# Substitutions in a nanobody against an excisionase-family DNA-binding domain

A surface rich in glutamate poses a chemical problem: carboxylates are costly to remove from water, so a binder must supply polar partners for them while covering the nonpolar groups nearby. The site examined here, on an excisionase-family DNA-binding domain from Eubacteriales, combined acidic helices and loops with strands bearing hydrophobic side chains. All structures were predicted and all outcomes computed from their interfaces, rather than measured.

Target sequence: MFKIRMDTETGFLSELNGLFSNRTEWHPRPLLEATEENCEAFRLWLEMLWAELPEALPTQTAAELVGYNPQRIHELIREETLHSIKMGNTQYCVKEEFICYMASPQKLSNPRTERYKELIREFKYKQRRCKRRMMNADT

Starting nanobody: QVQLVESGGGLVQAGGSLRLSCAASGFLFSRRSMYWYRQAPGKEREWVAAIWMRNGKQEYADSVKGRFTISRDNAKNTVYLQMNSLKPEDTAVYYCYVVDYWKYWGQGTQVTVSA

The predicted pose of the binder on its target:
């Protein structure tokens, strides 16, 4: 059975592939497979993790949350991948939209920053703990 | 499916008023923040107003604050934008917007304010 994948920069995962006919021996695997279930669970987790952040999310804050250069957030706004809210001299992104973007299959299958990879690892750790609790419950 | 249909646009003299409506369907309307954006010819789309689901608080762009009011009617699944003291600079296509797993835009309604 496939396990939750380790960091894509090591090759020793090839020994685990011997259990399946998958051709991943020399290629890194994603930290989290971008299935519909995983994307939705990760999205809900980000909503909880960032619940105390304001709905109009400052672009610098958004960048810091995922390890982006702030200019990357502005590029996403220029591309209309994200939409901005401007109050006074400060530009914000829509937090709901940012969360959906960061939990999209495209982002989960190819994480680019260490900060975002850390978020994915924390999600996987919490998911395993939650699964253990459910397996141990009488109900 | 999520649908947003704007209406209420038109031609109005400067200083006049219009009320835009956005009829929404296909999602839990009362559980989503709703937004108005506008796009004038040759310009980028800009945010106008939001009404937050969490506390019902309203927020406005500086250029419309004090003149525009966003509101919602949960019984009709409709969000409104009351636009008072209209200026020629308010001329644009106005779009209703919501995020419900995906980004959804209405088709837009034209507002034209003549001098």
């Amino acid at each position: 059975m496939f396990k939750i994948r380790m960091d894509t920069e090591t090759g020793f995962l090839s020994e685990l592939n011997g259990l399946f006919s998958n051709r991943t021996e020399w290629h890194p695997r994603p930290l989290l497979e971008a299935t519909e279930e995983n994307c939705e669970a990760f999205r809900l987790w980000l909503e909880m993790l960032w619940a105390e952040l304001p709905e109009a999310l400052p672009t610098q804050t958004a960048a810091e949350l995922v390890g982006y250069n702030p200019q990357r957030i502005h590029e996403l706004i220029r591309e209309e991948t994200l939409h901005s809210i401007k109050m006074g001299n400060t530009q914000y992104c829509v937090k709901e939209e940012f969360i959906c973007y960061m939990a999209s299959p495209q982002k989960l299958s190819n994480p680019r920053t260490e900060r975002y990879k850390e978020l994915i690892r924390e999600f996987k750790y919490k998911q395993r703990r939650c699964k253990r609790r459910m397996m141990n419950a009488d109900t | 499916q999520v649908q947003l249909v704007e209406s209420g646009g038109g031609l109005v003299q400067a200083g006049g008023s219009l009320r835009l409506s956005c009829a929404a369907s296909g999602f839990l309307f009362s559980r989503r923040s709703m937004y108005w954006y506008r796009q004038a010819p040759g310009k980028e789309r800009e945010w106008v107003a939001a009404i937050w689901m969490r506390n019902g608080k309203q927020e406005y762009a500086d250029s419309v604050k004090g003149r525009f009011t966003i509101s919602r009617d949960n019984a009709k699944n409709t969000v409104y934008l009351q636009m008072n003291s209209l200026k020629p600079e308010d001329t644009a296509v106005y779009y209703c917007y919501v995020v419900d797993y995906w980004k959804y835009w209405g088709q837009g309604t034209q507002v034209t304010v003549s001098a």

Numbering was sequential along each chain and followed no antibody scheme. Each variant was made from the running best and compared with it.

## The CDR loops and the acidic surface

W52D, in CDR2, ranked far lower than the starting design. The tryptophan had rested against target E55, and the variant could not be placed with confidence. Aspartate probably both removed a broad packing surface and brought a negative charge toward the glutamate.

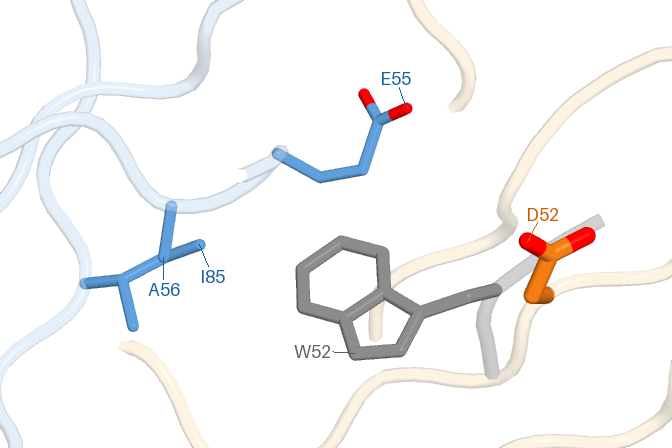
W52D overlaid on the earlier pose, with the old side chain in gray, the new one in orange, and target E55, A56 and I85 in blue. These views use one predicted model apiece and draw its polar contacts as dashes; only those that persist from model to model count as bonds in the text.

K103I, in CDR3, was predicted to impair binding severely. The lysine had hydrogen-bonded to the backbone of target E80 and T81 and lain against target E97. Isoleucine has neither a side-chain donor nor a positive charge, which may explain why no reliable pose emerged.

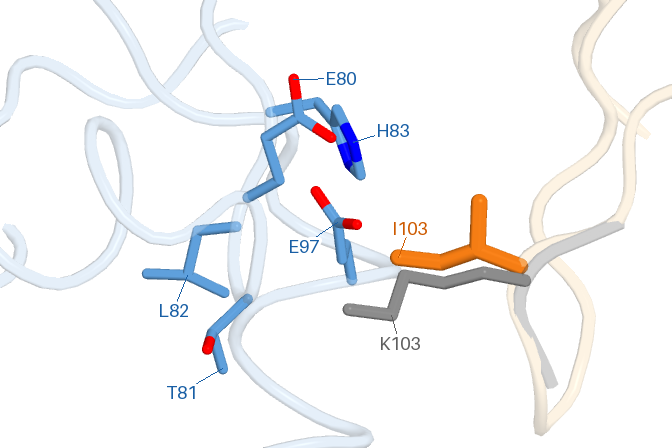
K103I superimposed on the earlier pose, near target E80, T81, H83 and E97.

S33Y, in CDR1, was far inferior by the score. The serine had only grazed target E96, and with tyrosine the binding geometry became uncertain. An aromatic ring may have needed more room than this position offered.

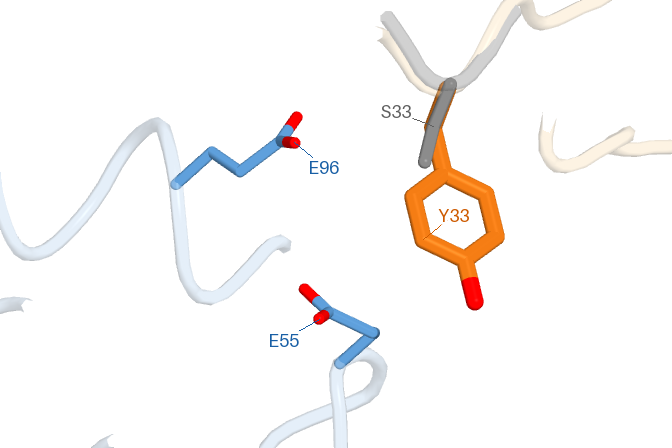
S33Y laid onto the earlier pose, beside target E55 and E96.

The CDR2 pair M53S/Q58A ranked higher and became the running best. Neither position made a consistent target contact before or after, but binder R32 gained a salt bridge with target E47. The smaller side chains may have let the neighboring loop settle differently, although their separate contributions were unknown.

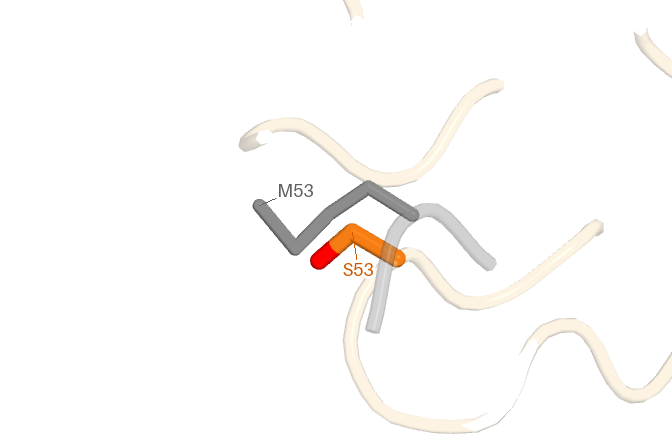
M53S, with no target residue close enough to be drawn.

## Side chains around the target helices

Y35E, in CDR1, was computed to be strongly unfavorable. The tyrosine had covered target V94, whereas the variant had no well-defined placement. A carboxylate was probably a poor partner for valine, particularly with target E96 nearby.

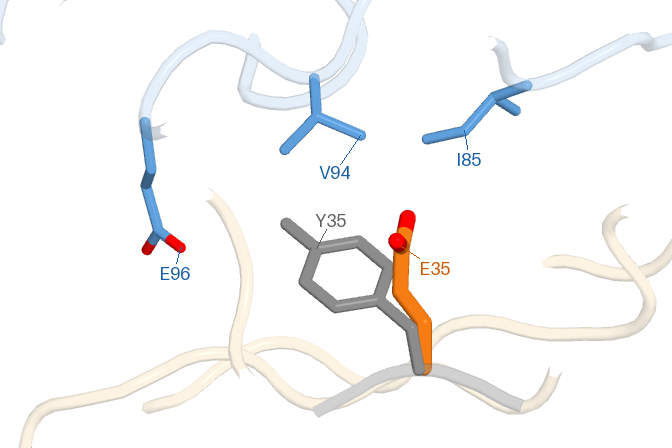
Y35E overlaid on the earlier pose, with target I85, V94 and E96.

In CDR3, Y101I ranked lower. The tyrosine had packed against target E40 and R43, and the isoleucine model was too uncertain to assign contacts. A branched, wholly nonpolar side chain may have been ill suited to this charged helical face.

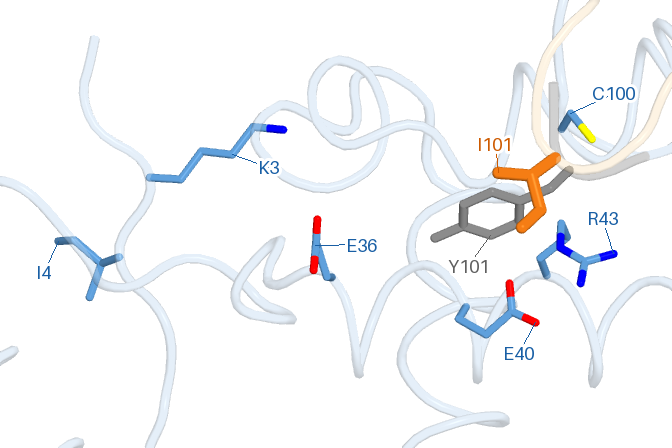
Y101I and its surroundings, including target E40, R43 and C100.

V99I, also in CDR3, was markedly inferior by the score. The valine had sat against target E96 and E97, and one added methylene group left the complex without a dependable pose. This suggested a tight fit against the helix.

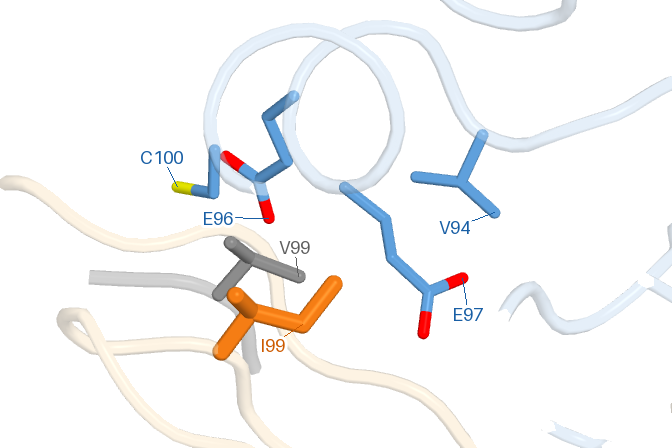
V99I beside target V94, E96, E97 and C100.

S33K was predicted to impair binding greatly. The serine had lightly touched target E55 and E96, yet lysine gave no trustworthy arrangement despite its complementary charge. Together with S33Y, this pointed to a limit on side-chain size.

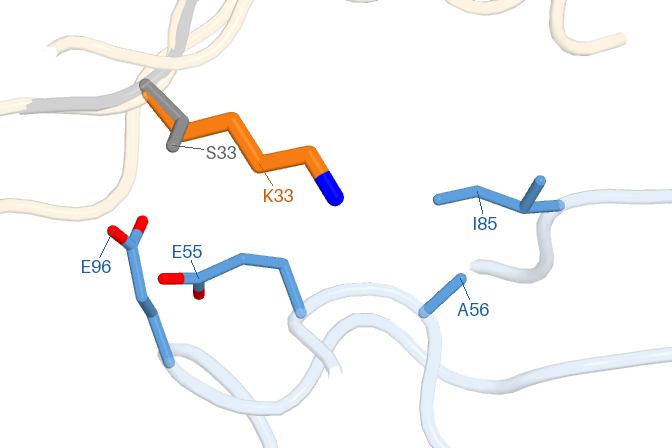
S33K placed on the earlier pose, among target E55, A56, I85 and E96.

## CDR1 and the base of CDR3

F27E/Y97N ranked far below the running best. Binder F27, in CDR1, had made no sustained target contact, while binder Y97, in CDR3, had hydrogen-bonded to target E97. The variant's pose was unresolved. Asparagine may have been too short to reach the glutamate, but an effect of F27E on loop shape could not be excluded.

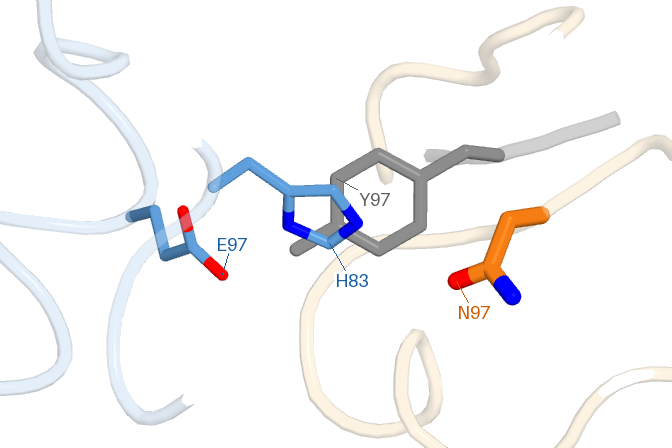
Y97N with target H83 and E97.

S33G/Y35K was computed to be highly unfavorable. It removed both the serine that brushed target E55 and E96 and the ring that covered target V94, and no credible pose remained. Loss of the ring would agree with the Y35E result, although glycine could also have loosened CDR1.

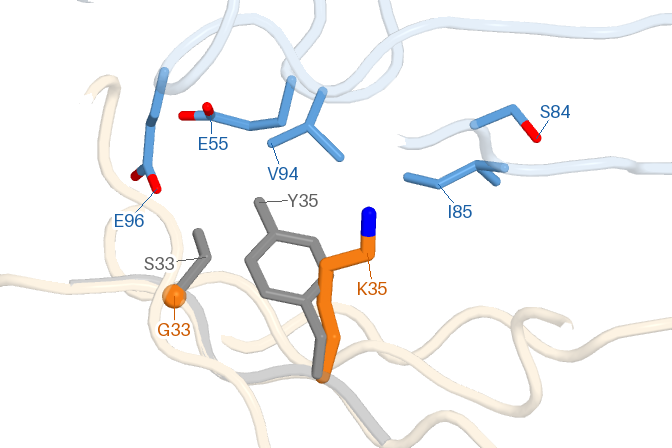
S33G/Y35K superimposed on the earlier pose, near target E55, I85, V94 and E96.

F27L/S33D ranked about level with the running best and was not carried forward. Position 27 still lacked a regular target contact, and the new aspartate lay near the like charges of target E55 and E96. Binder R32 exchanged its salt bridge with target E47 for one with E96 and moved away from the positive target R43. Binder Y97 gained packing against target E97, while binder K103 lost its salt bridge to that residue. These changes may have offset one another, and the tolerance of a compact aspartate fitted a size limit at position 33.

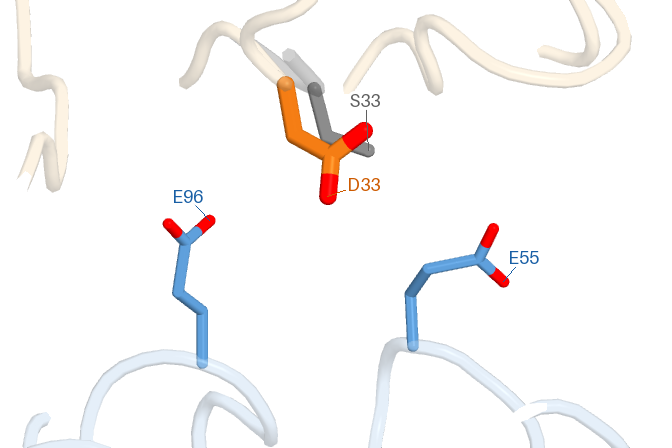
S33D alongside target E55 and E96.

## The CDR3 loop

W102S was superior by the score and was retained. Neither residue engaged the target steadily, but the adjacent binder Y101 gained a hydrogen bond to target R43, while binder K103 lost its salt bridge with target E97. The benefit was presumably indirect, perhaps an adjustment of the loop once the bulky indole was gone.

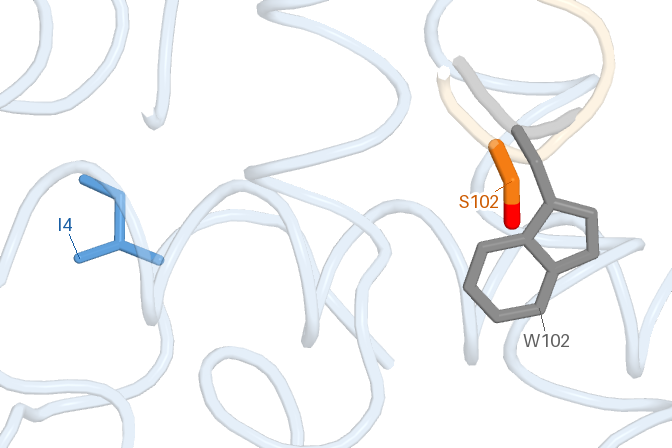
W102S with target I4.

Y101S was predicted to improve binding and joined the running best. The tyrosine had packed against and hydrogen-bonded to both target E40 and R43; serine kept only the hydrogen bond to R43. Binder K103 also lost its bond to the backbone of target E80, so the contacts alone did not explain the gain. Comparison with Y101I, made before W102S, suggested that a hydroxyl mattered more here than bulk.

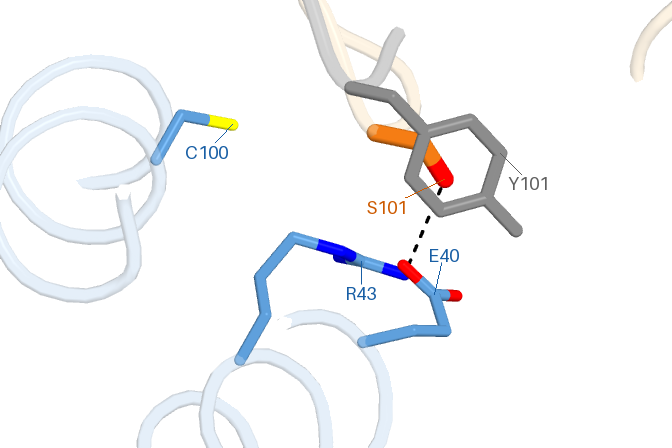
Y101S near target E40, R43 and C100.

Y97R ranked much lower. The tyrosine had hydrogen-bonded to target E97, but the arginine instead packed against and hydrogen-bonded to target H83. Binder Y37 lost its packing on that histidine, and binder S101 and K103 lost their hydrogen bonds to target R43 and the T81 backbone, respectively. New contacts from binder W52 to target I85, and from binder K103 and W105 to target E80, evidently did not compensate. The arginine appeared to have shifted the wider interface.

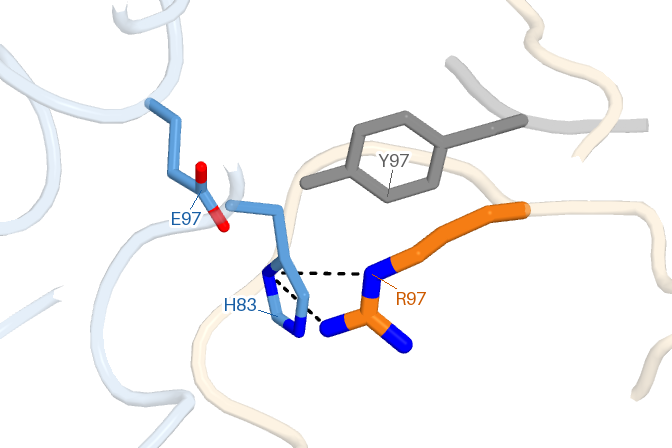
Y97R beside target H83 and E97.

V99K was computed to be very unfavorable. The valine had packed against target E96 and E97, and the lysine variant could not be positioned reliably. As with V99I, crowding was a plausible cause, here outweighing any attraction to the glutamates.

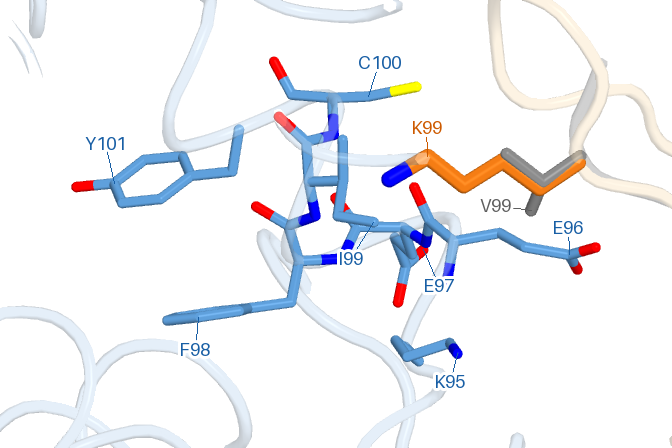
V99K laid onto the earlier pose, with target residues including E96, E97 and C100.

## Contacts across the CDRs

R32G/S53R was inferior by the score. Binder R32 had formed a salt bridge with target E47, though close to the like charge of target R43; glycine merely skimmed target E96. At binder position 53, a marginal contact with target E55 gave way to a salt bridge with E96. Binder Y97 gained packing on target E97, but binder S101 lost its hydrogen bond to target R43. The new contacts seemed not to repay those lost on the helix bearing R43 and E47, although neither substitution was tested alone.

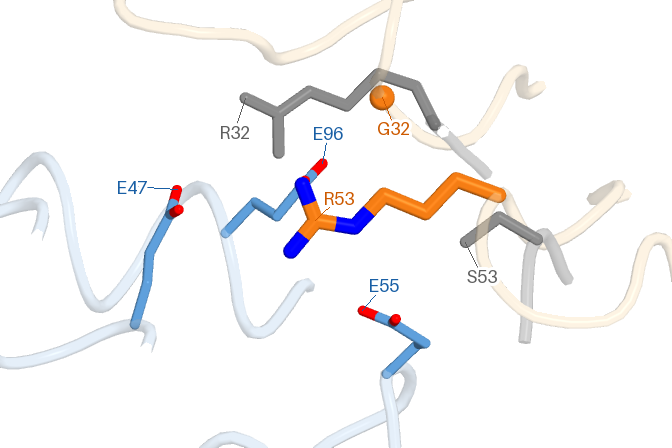
R32G/S53R with target E47, E55 and E96.

Y35W/S101G was predicted to impair binding sharply. Binder Y35 had lain on target V94 and binder S101 had hydrogen-bonded to target R43, while the variant yielded no convincing pose. An oversized ring, a missing hydroxyl or a more flexible CDR3 could each have contributed.

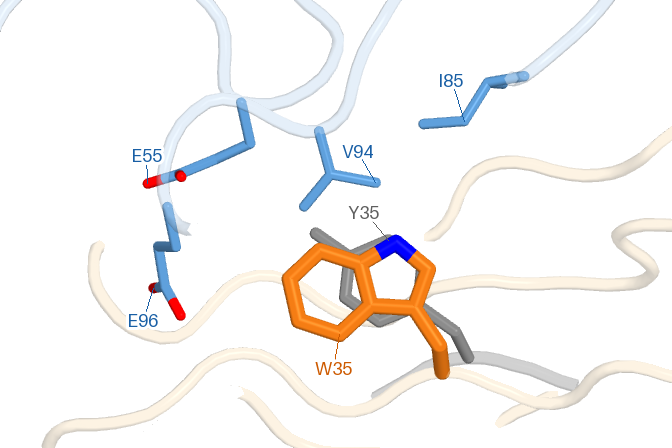
Y35W among target E55, I85, V94 and E96.

## The interface as a whole

The best design overall carried M53S/Q58A/Y101S/W102S. It ranked far higher than the starting nanobody, and its interface was predicted with moderate confidence.

Final nanobody: QVQLVESGGGLVQAGGSLRLSCAASGFLFSRRSMYWYRQAPGKEREWVAAIWSRNGKAEYADSVKGRFTISRDNAKNTVYLQMNSLKPEDTAVYYCYVVDSSKYWGQGTQVTVSA

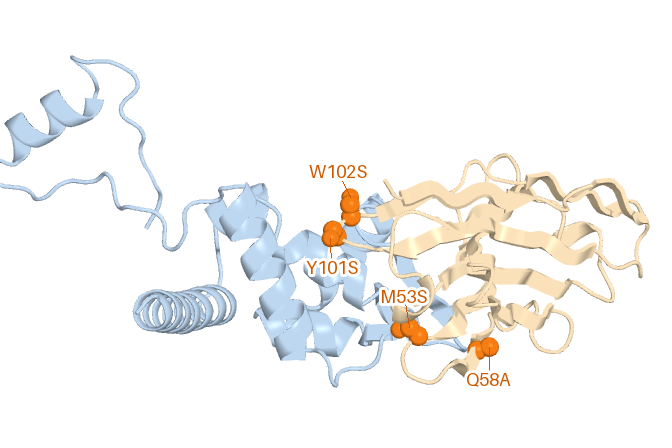
The final complex, with the target in pale blue, the binder in pale orange and the side chains that differ from the start as orange spheres.

In this model, the binder's framework covered much of the target strand from H83 to M87. Binder Y37 and W105 rested on target H83, binder W47 on target I85, K86 and M87, and binder E59, in CDR2, on target M87. Binder Y37 and D62 hydrogen-bonded to the backbone of target S84 and G88, respectively. None of these binder positions was varied, so their importance was inferred from contacts alone.

Among the binder positions tested, the predictions favored aromatic packing by Y35 on target V94 and by W52 on target E55 and A56, with a compact V99 against target E96 and E97. They also favored well-placed polar groups: Y97 toward target E97, K103 toward target E97 and the T81 backbone, S101 toward target R43 and, less certainly, R32 toward target E47. Small residues were preferred at position 102 and, as a pair, at 53 and 58.

The predictions disfavored large side chains at 33, anything tried that was larger than valine at 99, acidic replacements for the rings at 35 and 52, and isoleucine at 101 or 103. Although the site was acidic, added positive charge ranked lower in every variant that contained it. The predictions thus favored side chains that fitted the available space and reached a specific partner over those that simply opposed the target's charge.